# Mutational analysis of a minibinder against a bacterial peptidase

The surface covered by the binder, on a bacterial peptidase, comprised several helices, adjoining loops and a short stretch of strand. The 65-residue minibinder met it with three helices and the loop joining the second to the third. All structures and changes in binding were predicted by computation, and none was checked by experiment.

Target sequence: MNDNNNKQIEDAEAQTWQWLDKAVIGLNLCPFAKKPRANNQIKLVISQADNSNDLTNDLLAELDFLTNTPAEQTDTTVIVIPNFLTDFTDYLHVLDVADMLIDQMGYRGTFQLASFHPNYQFDGTEPNDAENLTNTAPFPMLHLIREDSMEKVLTKYPDPESIPVNNIKTVESLSEEQMGEIYSFKRSGKP

Starting binder sequence: MLTFEEAAELRRKMSREELNDFARYAKRLAKEKGVKLQIPKGAPVERLTRYEVFLLYRAVAKLER

Each candidate was made from, and compared with, the best design so far, termed the incumbent.

## 1. Candidate I39L

Taken on its own, I39L appeared binding-neutral in the prediction. This binder loop position formed a backbone-to-backbone hydrogen bond with target Asp123 before and after, an interaction that presumably tolerated either side chain. The starting design remained the incumbent.

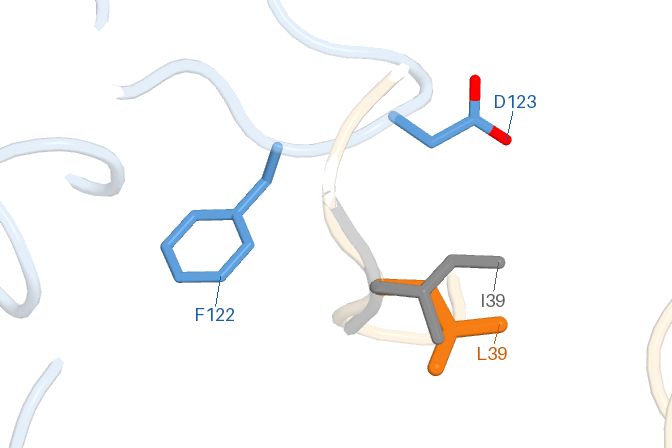
I39L beside target Phe122 and Asp123, with the old side chain in gray, the new one in orange and target residues in blue. Dashes in these pictures mark polar contacts in a single prediction; the text goes by what most predictions agree on, which may be fewer bonds.

## 2. Candidate K41I

The K41I variant showed essentially unchanged predicted binding and was not retained. Like lysine, isoleucine in the binder loop lay against target Gln121 and shared a backbone hydrogen bond with it. Added contact with target Asp123 brought no evident benefit.

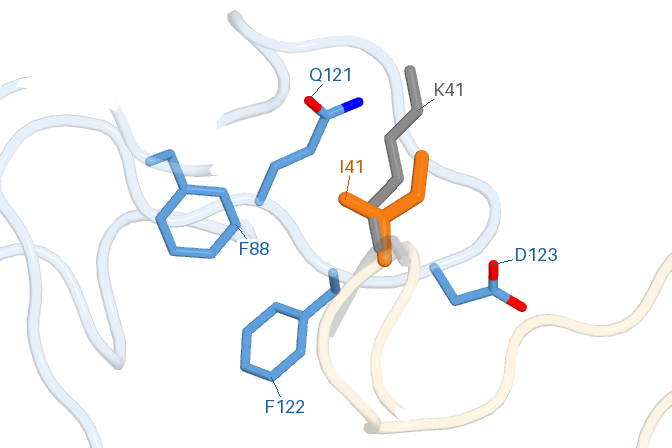
K41I with target Phe88, Gln121, Phe122 and Asp123.

## 3. Candidate Q38E/K41N

The Q38E/K41N variant was assessed next, and its predicted binding was weaker than the incumbent's. In the binder loop, Gln38 had rested on target Phe122 and Lys41 on target Gln121. The variant could not be placed reliably on the target, so its contacts offered no explanation. It was discarded.

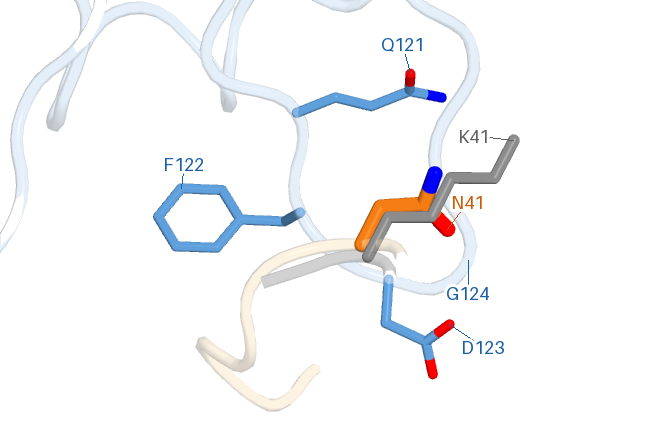
K41N with target Gln121, Phe122, Asp123 and Gly124.

## 4. Candidate K62R

The K62R variant was expected to bind on par with the incumbent. Arginine preserved the positive charge at this site in the binder's third helix, along with the salt bridge to target Glu161. Lysine was kept.

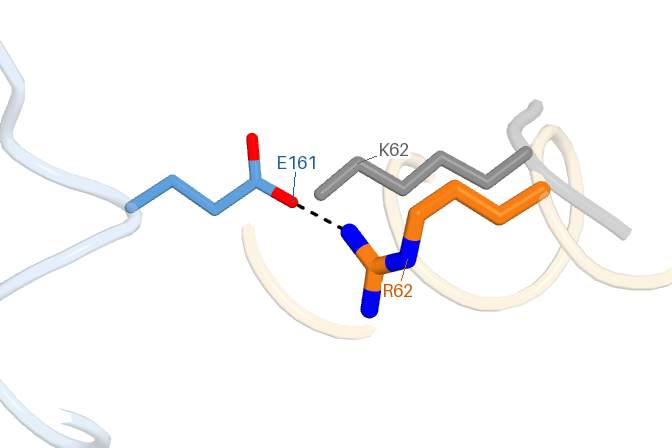
K62R with target Glu161.

## 5. Candidate E5K

The binder received E5K, and the predicted outcome was a large improvement in binding. Glu5, in the binder's first helix, had touched target Thr155 and sat near the like charge of target Glu151. Lysine only grazed Glu151, suggesting relief of repulsion more than a new attraction.

The binder also shifted. Its Lys36 gained a salt bridge to target Glu172 and its Gln38 reached target Pro164, while its Lys41 lost the backbone bond to target Gln121. This candidate became the incumbent.

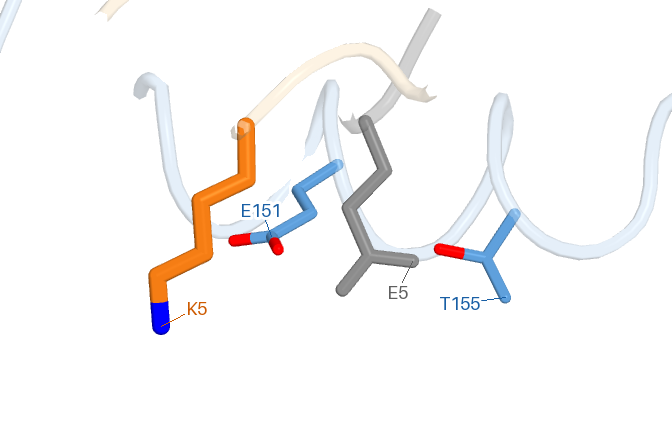
E5K with target Glu151 and Thr155.

## 6. Candidate E46R

E46R was judged a winner for predicted binding and was carried forward with E5K. The glutamate in the binder loop had made no stable target contact, whereas arginine lay against target Leu95 and Asp96. Added packing and a positive charge near an acidic helix plausibly helped. Elsewhere, binder Lys5 gained a salt bridge to target Glu151, and binder Arg47 lost its bridge to Asp96.

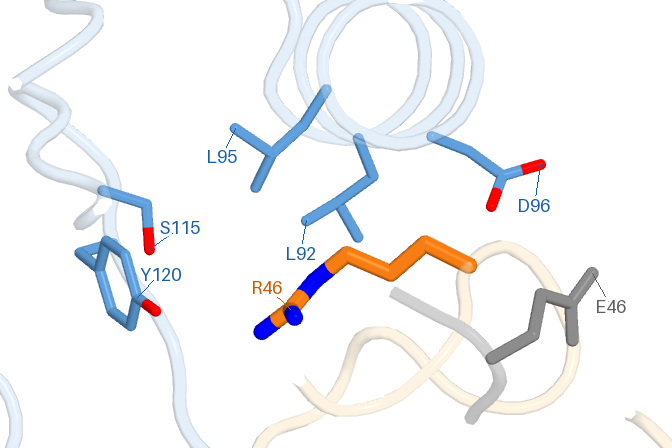
E46R with target Leu92, Leu95, Asp96, Ser115 and Tyr120, the old binder superposed on the new pose.

## 7. Candidate L55Y

By itself, L55Y appeared to disfavor binding in the model. Leucine in the binder's third helix had contacted target Pro160 and Pro164; tyrosine exchanged Pro160 for target Glu161. The larger, more polar ring may have suited the proline patch less well. Binder Arg47 also lost salt bridges to target Asp99 and Asp103. Leucine stayed.

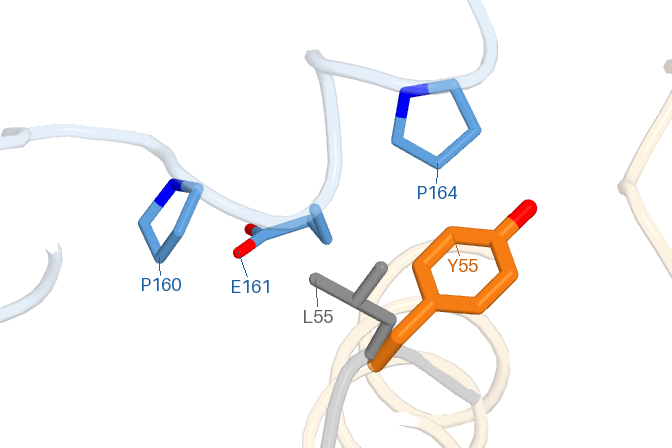
L55Y with target Pro160, Glu161 and Pro164.

## 8. Candidate R46H/F54M

The R46H/F54M variant showed greatly reduced predicted binding and was dropped. Histidine in the binder loop hydrogen-bonded to target Asp96 but gave up target Leu95, while methionine in the third helix kept target Pro160 but lost target Leu154. Binder Val45 also left target Leu92 and His93. Thinner nonpolar packing was a likely cause, although the two mutations' effects could not be separated.

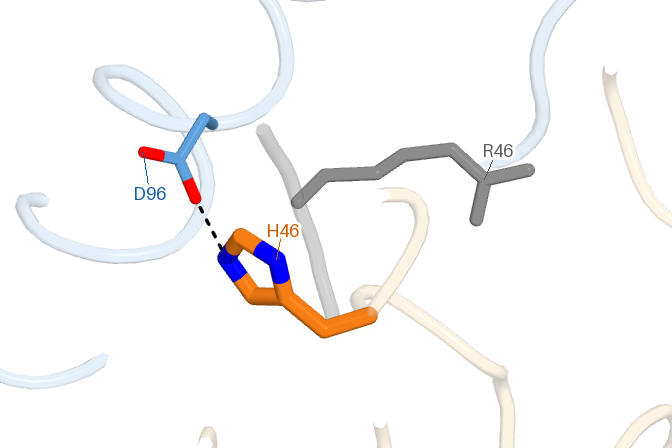
R46H with target Asp96, the old binder superposed on the new pose.

## 9. Candidate R16Q

For the R16Q variant, computed binding was on par with the incumbent's. Glutamine in the binder's second helix gave up arginine's salt bridge to target Asp96 and found no lasting partner. Gains elsewhere, including a bridge from binder Arg50 to target Glu151, may have compensated. The incumbent stood.

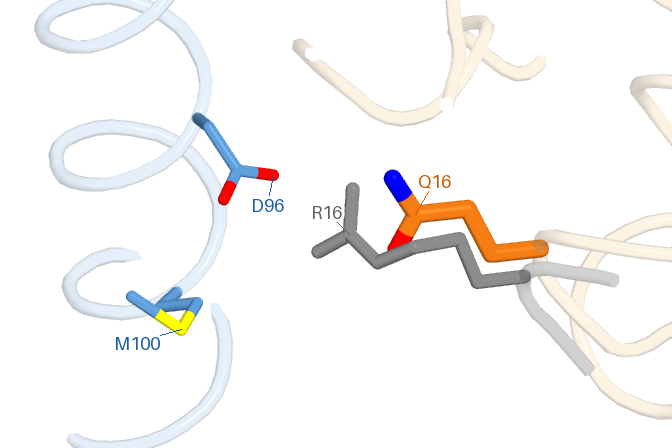
R16Q with target Asp96 and Met100.

## 10. Candidate F4Y/R50E

The F4Y/R50E variant was expected to bind more strongly than the incumbent, and replaced it. In the binder's first helix, Tyr4 preserved phenylalanine's packing against target Met150, Glu151 and Leu154 and added hydrogen bonds to target Gln112 and Glu147, presumably through its hydroxyl.

In the third helix, binder Arg50 had bridged to target Asp103 and Glu147. Glutamate paired instead with target Arg108, although it lay near the like charge of Glu147. Neither mutation was tested alone, so the gain belonged to the pair.

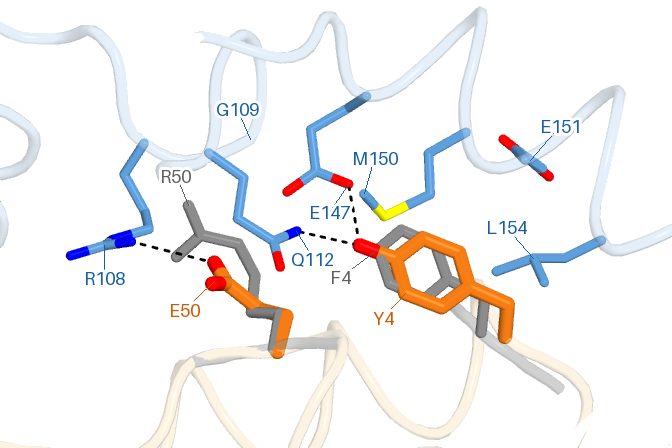
F4Y and R50E with target Arg108, Gly109, Gln112, Glu147, Met150, Glu151 and Leu154.

## 11. Candidate R16E/R46I

R16E and R46I were introduced together, and the outcome was no appreciable change in predicted binding. Binder position 16 lost its salt bridge to target Asp96, and position 46 left target Leu92 and Asp96, merely brushing target Asp123. New contacts from binder Lys41 to target Phe88 and Gln121 may have offset these losses. Neither mutation was kept.

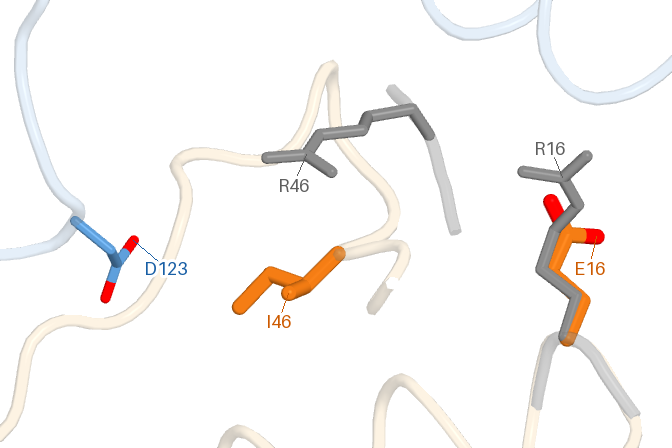
R46I and R16E with target Asp123, the old binder superposed on the new pose.

## 12. Candidate Y51D/F54N

Y51D/F54N was a loser for predicted binding by a wide margin. In the binder's third helix, Tyr51 had packed against target Phe32, Met150 and Leu154, and Phe54 against target Leu154 and Pro160. Aspartate touched only target Gln112, and asparagine made no persistent contact. Small polar groups probably could not cover this hydrophobic patch, and binder Tyr4 also lost its hydrogen bonds to the target. Both aromatic residues were retained.

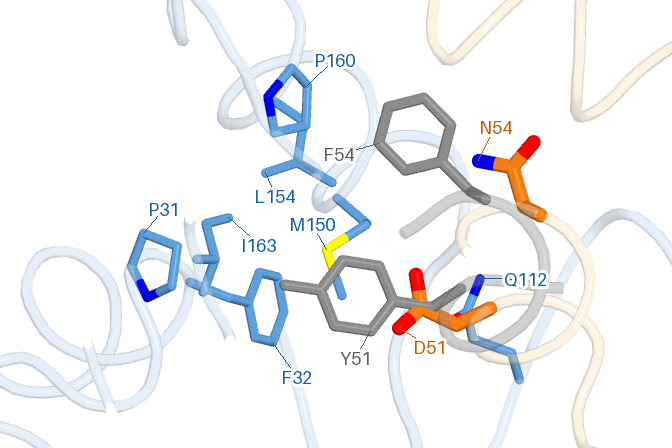
Y51D and F54N with target Pro31, Phe32, Gln112, Met150, Leu154, Pro160 and Ile163.

## 13. Candidate K41I/R47Y

Taken together, K41I and R47Y appeared to disfavor modelled binding and were rejected. In the binder loop, Ile41 gained target Phe88 and Leu92 but lost target Phe122. Binder Tyr47 simply rested on target Asp99, where arginine had formed salt bridges to both Asp99 and Asp103. The earlier neutrality of K41I pointed toward R47Y, but only tentatively, because the incumbent had since changed.

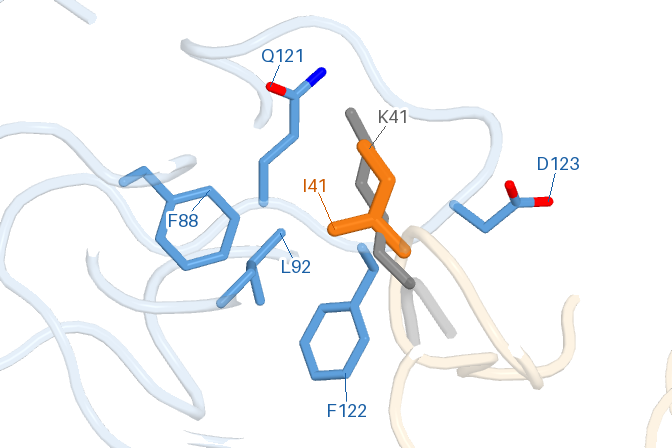
K41I with target Phe88, Leu92, Gln121, Phe122 and Asp123.

## 14. Candidate R16K/P40L

The R16K/P40L variant showed reduced computed binding and was set aside. Binder Lys16 kept the salt bridge to target Asp96. In the loop, where proline had only skimmed the surface, leucine packed against target Phe88, Leu92 and Tyr120, but binder Arg46 lost target Leu92 and Asp96. Removing the rigid proline may have reshaped the loop, although its effect was not isolated.

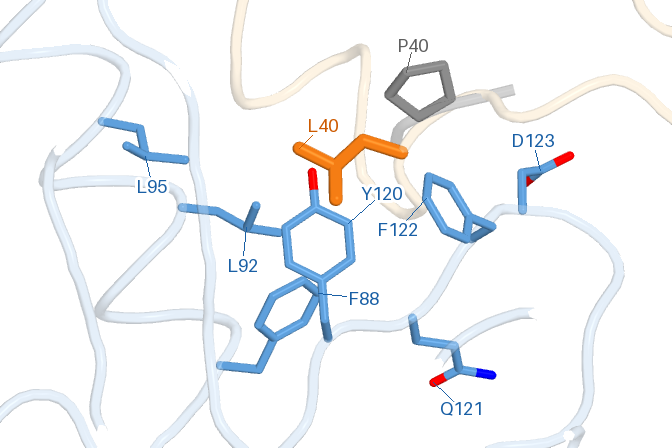
P40L with target Phe88, Leu92, Leu95, Tyr120, Gln121, Phe122 and Asp123.

## 15. Candidate R16Y/E52F

When R16Y/E52F was assessed, its predicted binding was weaker than that of the incumbent, which stood. Glu52 in the binder's third helix had lightly touched target Ser115 and Tyr120; phenylalanine lay on target Phe122. Binder positions 16 and 11 lost their salt bridges to target Asp96 and Asp99, respectively. Loss of the first had been tolerated before and was unlikely to explain the decline alone.

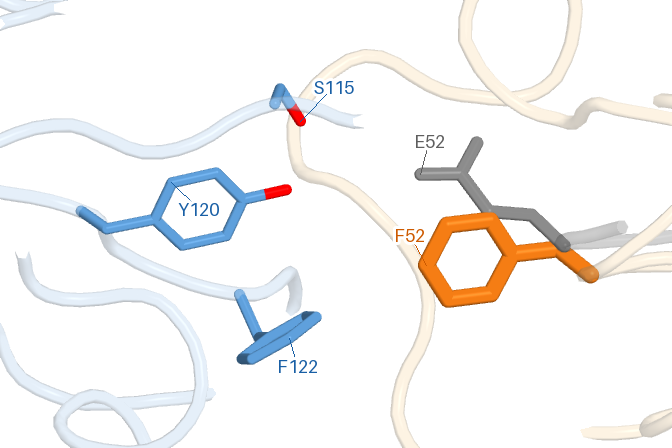
E52F with target Ser115, Tyr120 and Phe122.

## 16. Candidate K41S/R47F

The K41S/R47F variant was expected to bind about as well as the incumbent and was not adopted. Binder Ser41 lost target Phe122 and Asp123 but gained a backbone bond to target Gln121. Binder Phe47 exchanged salt bridges for packing along target Leu92, Leu95, Asp96 and Asp99. The binder moved, and new salt bridges from its Arg11 and Arg12 perhaps balanced the hydrogen bonds lost by its Tyr4.

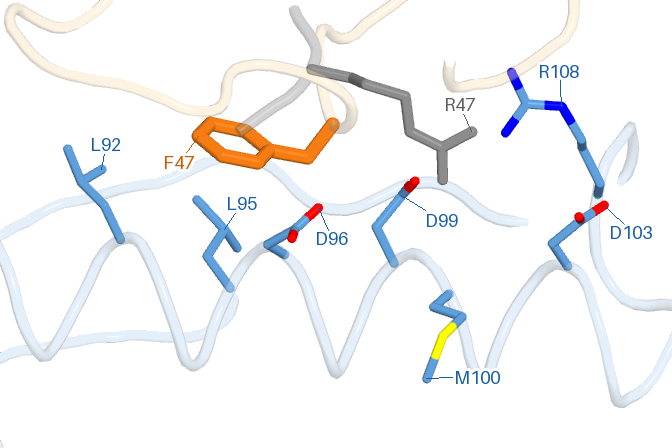
R47F with target Leu92, Leu95, Asp96, Asp99, Met100, Asp103 and Arg108.

## 17. Candidate K36R

K36R was introduced into the binder loop, with essentially no change in predicted binding. Arginine kept lysine's salt bridge to target Glu131 and added one to target Glu172. Surface salt bridges often contribute little because water competes for the charges, which may have applied here. The incumbent was unchanged.

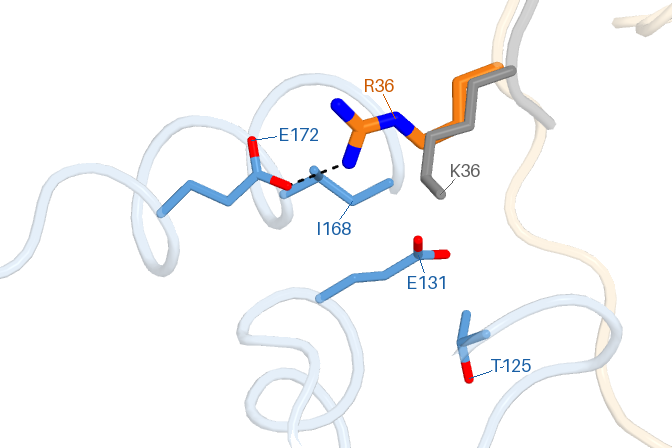
K36R with target Thr125, Glu131, Ile168 and Glu172.

## 18. Candidate V45I

V45I was judged neutral for predicted binding and was not carried forward. Both side chains at this binder loop position lay against target Leu92 and His93, so the extra carbon apparently added little.

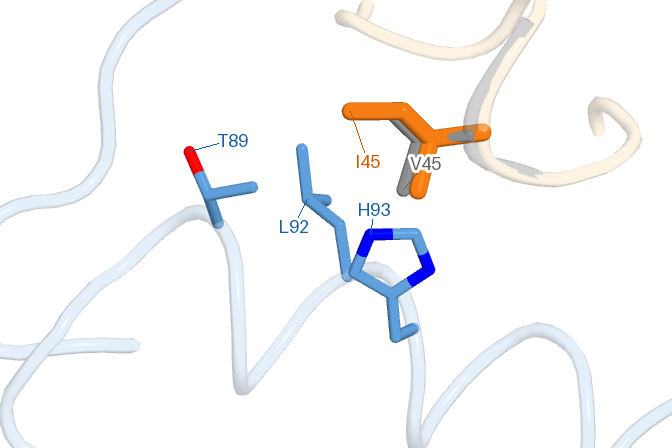
V45I with target Thr89, Leu92 and His93.

## Final design and target preferences

The best design was candidate 10, which carried F4Y, E5K, E46R and R50E. Its interface was modelled with confidence, and its predicted binding was far better than that of the starting design.

Final binder sequence: MLTYKEAAELRRKMSREELNDFARYAKRLAKEKGVKLQIPKGAPVRRLTEYEVFLLYRAVAKLER

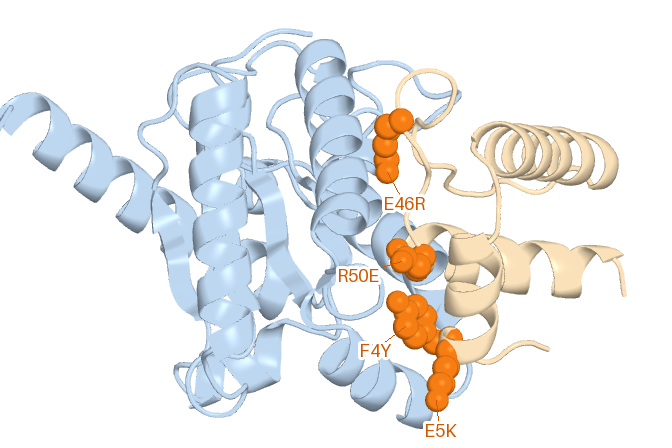
The final complex, with the target in pale blue, the binder in pale orange and side chains that differ from the start as orange spheres.

The predictions favored aromatic residues at binder positions 4, 51 and 54 over the hydrophobic patch around target Met150 and Leu154, and leucine at position 55 against target Pro160 and Pro164. They preferred positive side chains to glutamate at binder positions 5 and 46, facing target Glu151 and Asp96, although isoleucine at 46 was tolerated alongside R16E. Positive charge was not favored everywhere: binder Glu50, beside target Arg108, was preferred in combination with the hydrogen-bonding Tyr4.

Conservative mutations at binder positions 36, 39, 45 and 62 made little predicted difference, and the salt bridge from position 16 appeared dispensable. The predictions argued against tyrosine at binder position 55 and, most strongly, against the paired mutations that removed binder Phe54 together with Tyr51 or Arg46.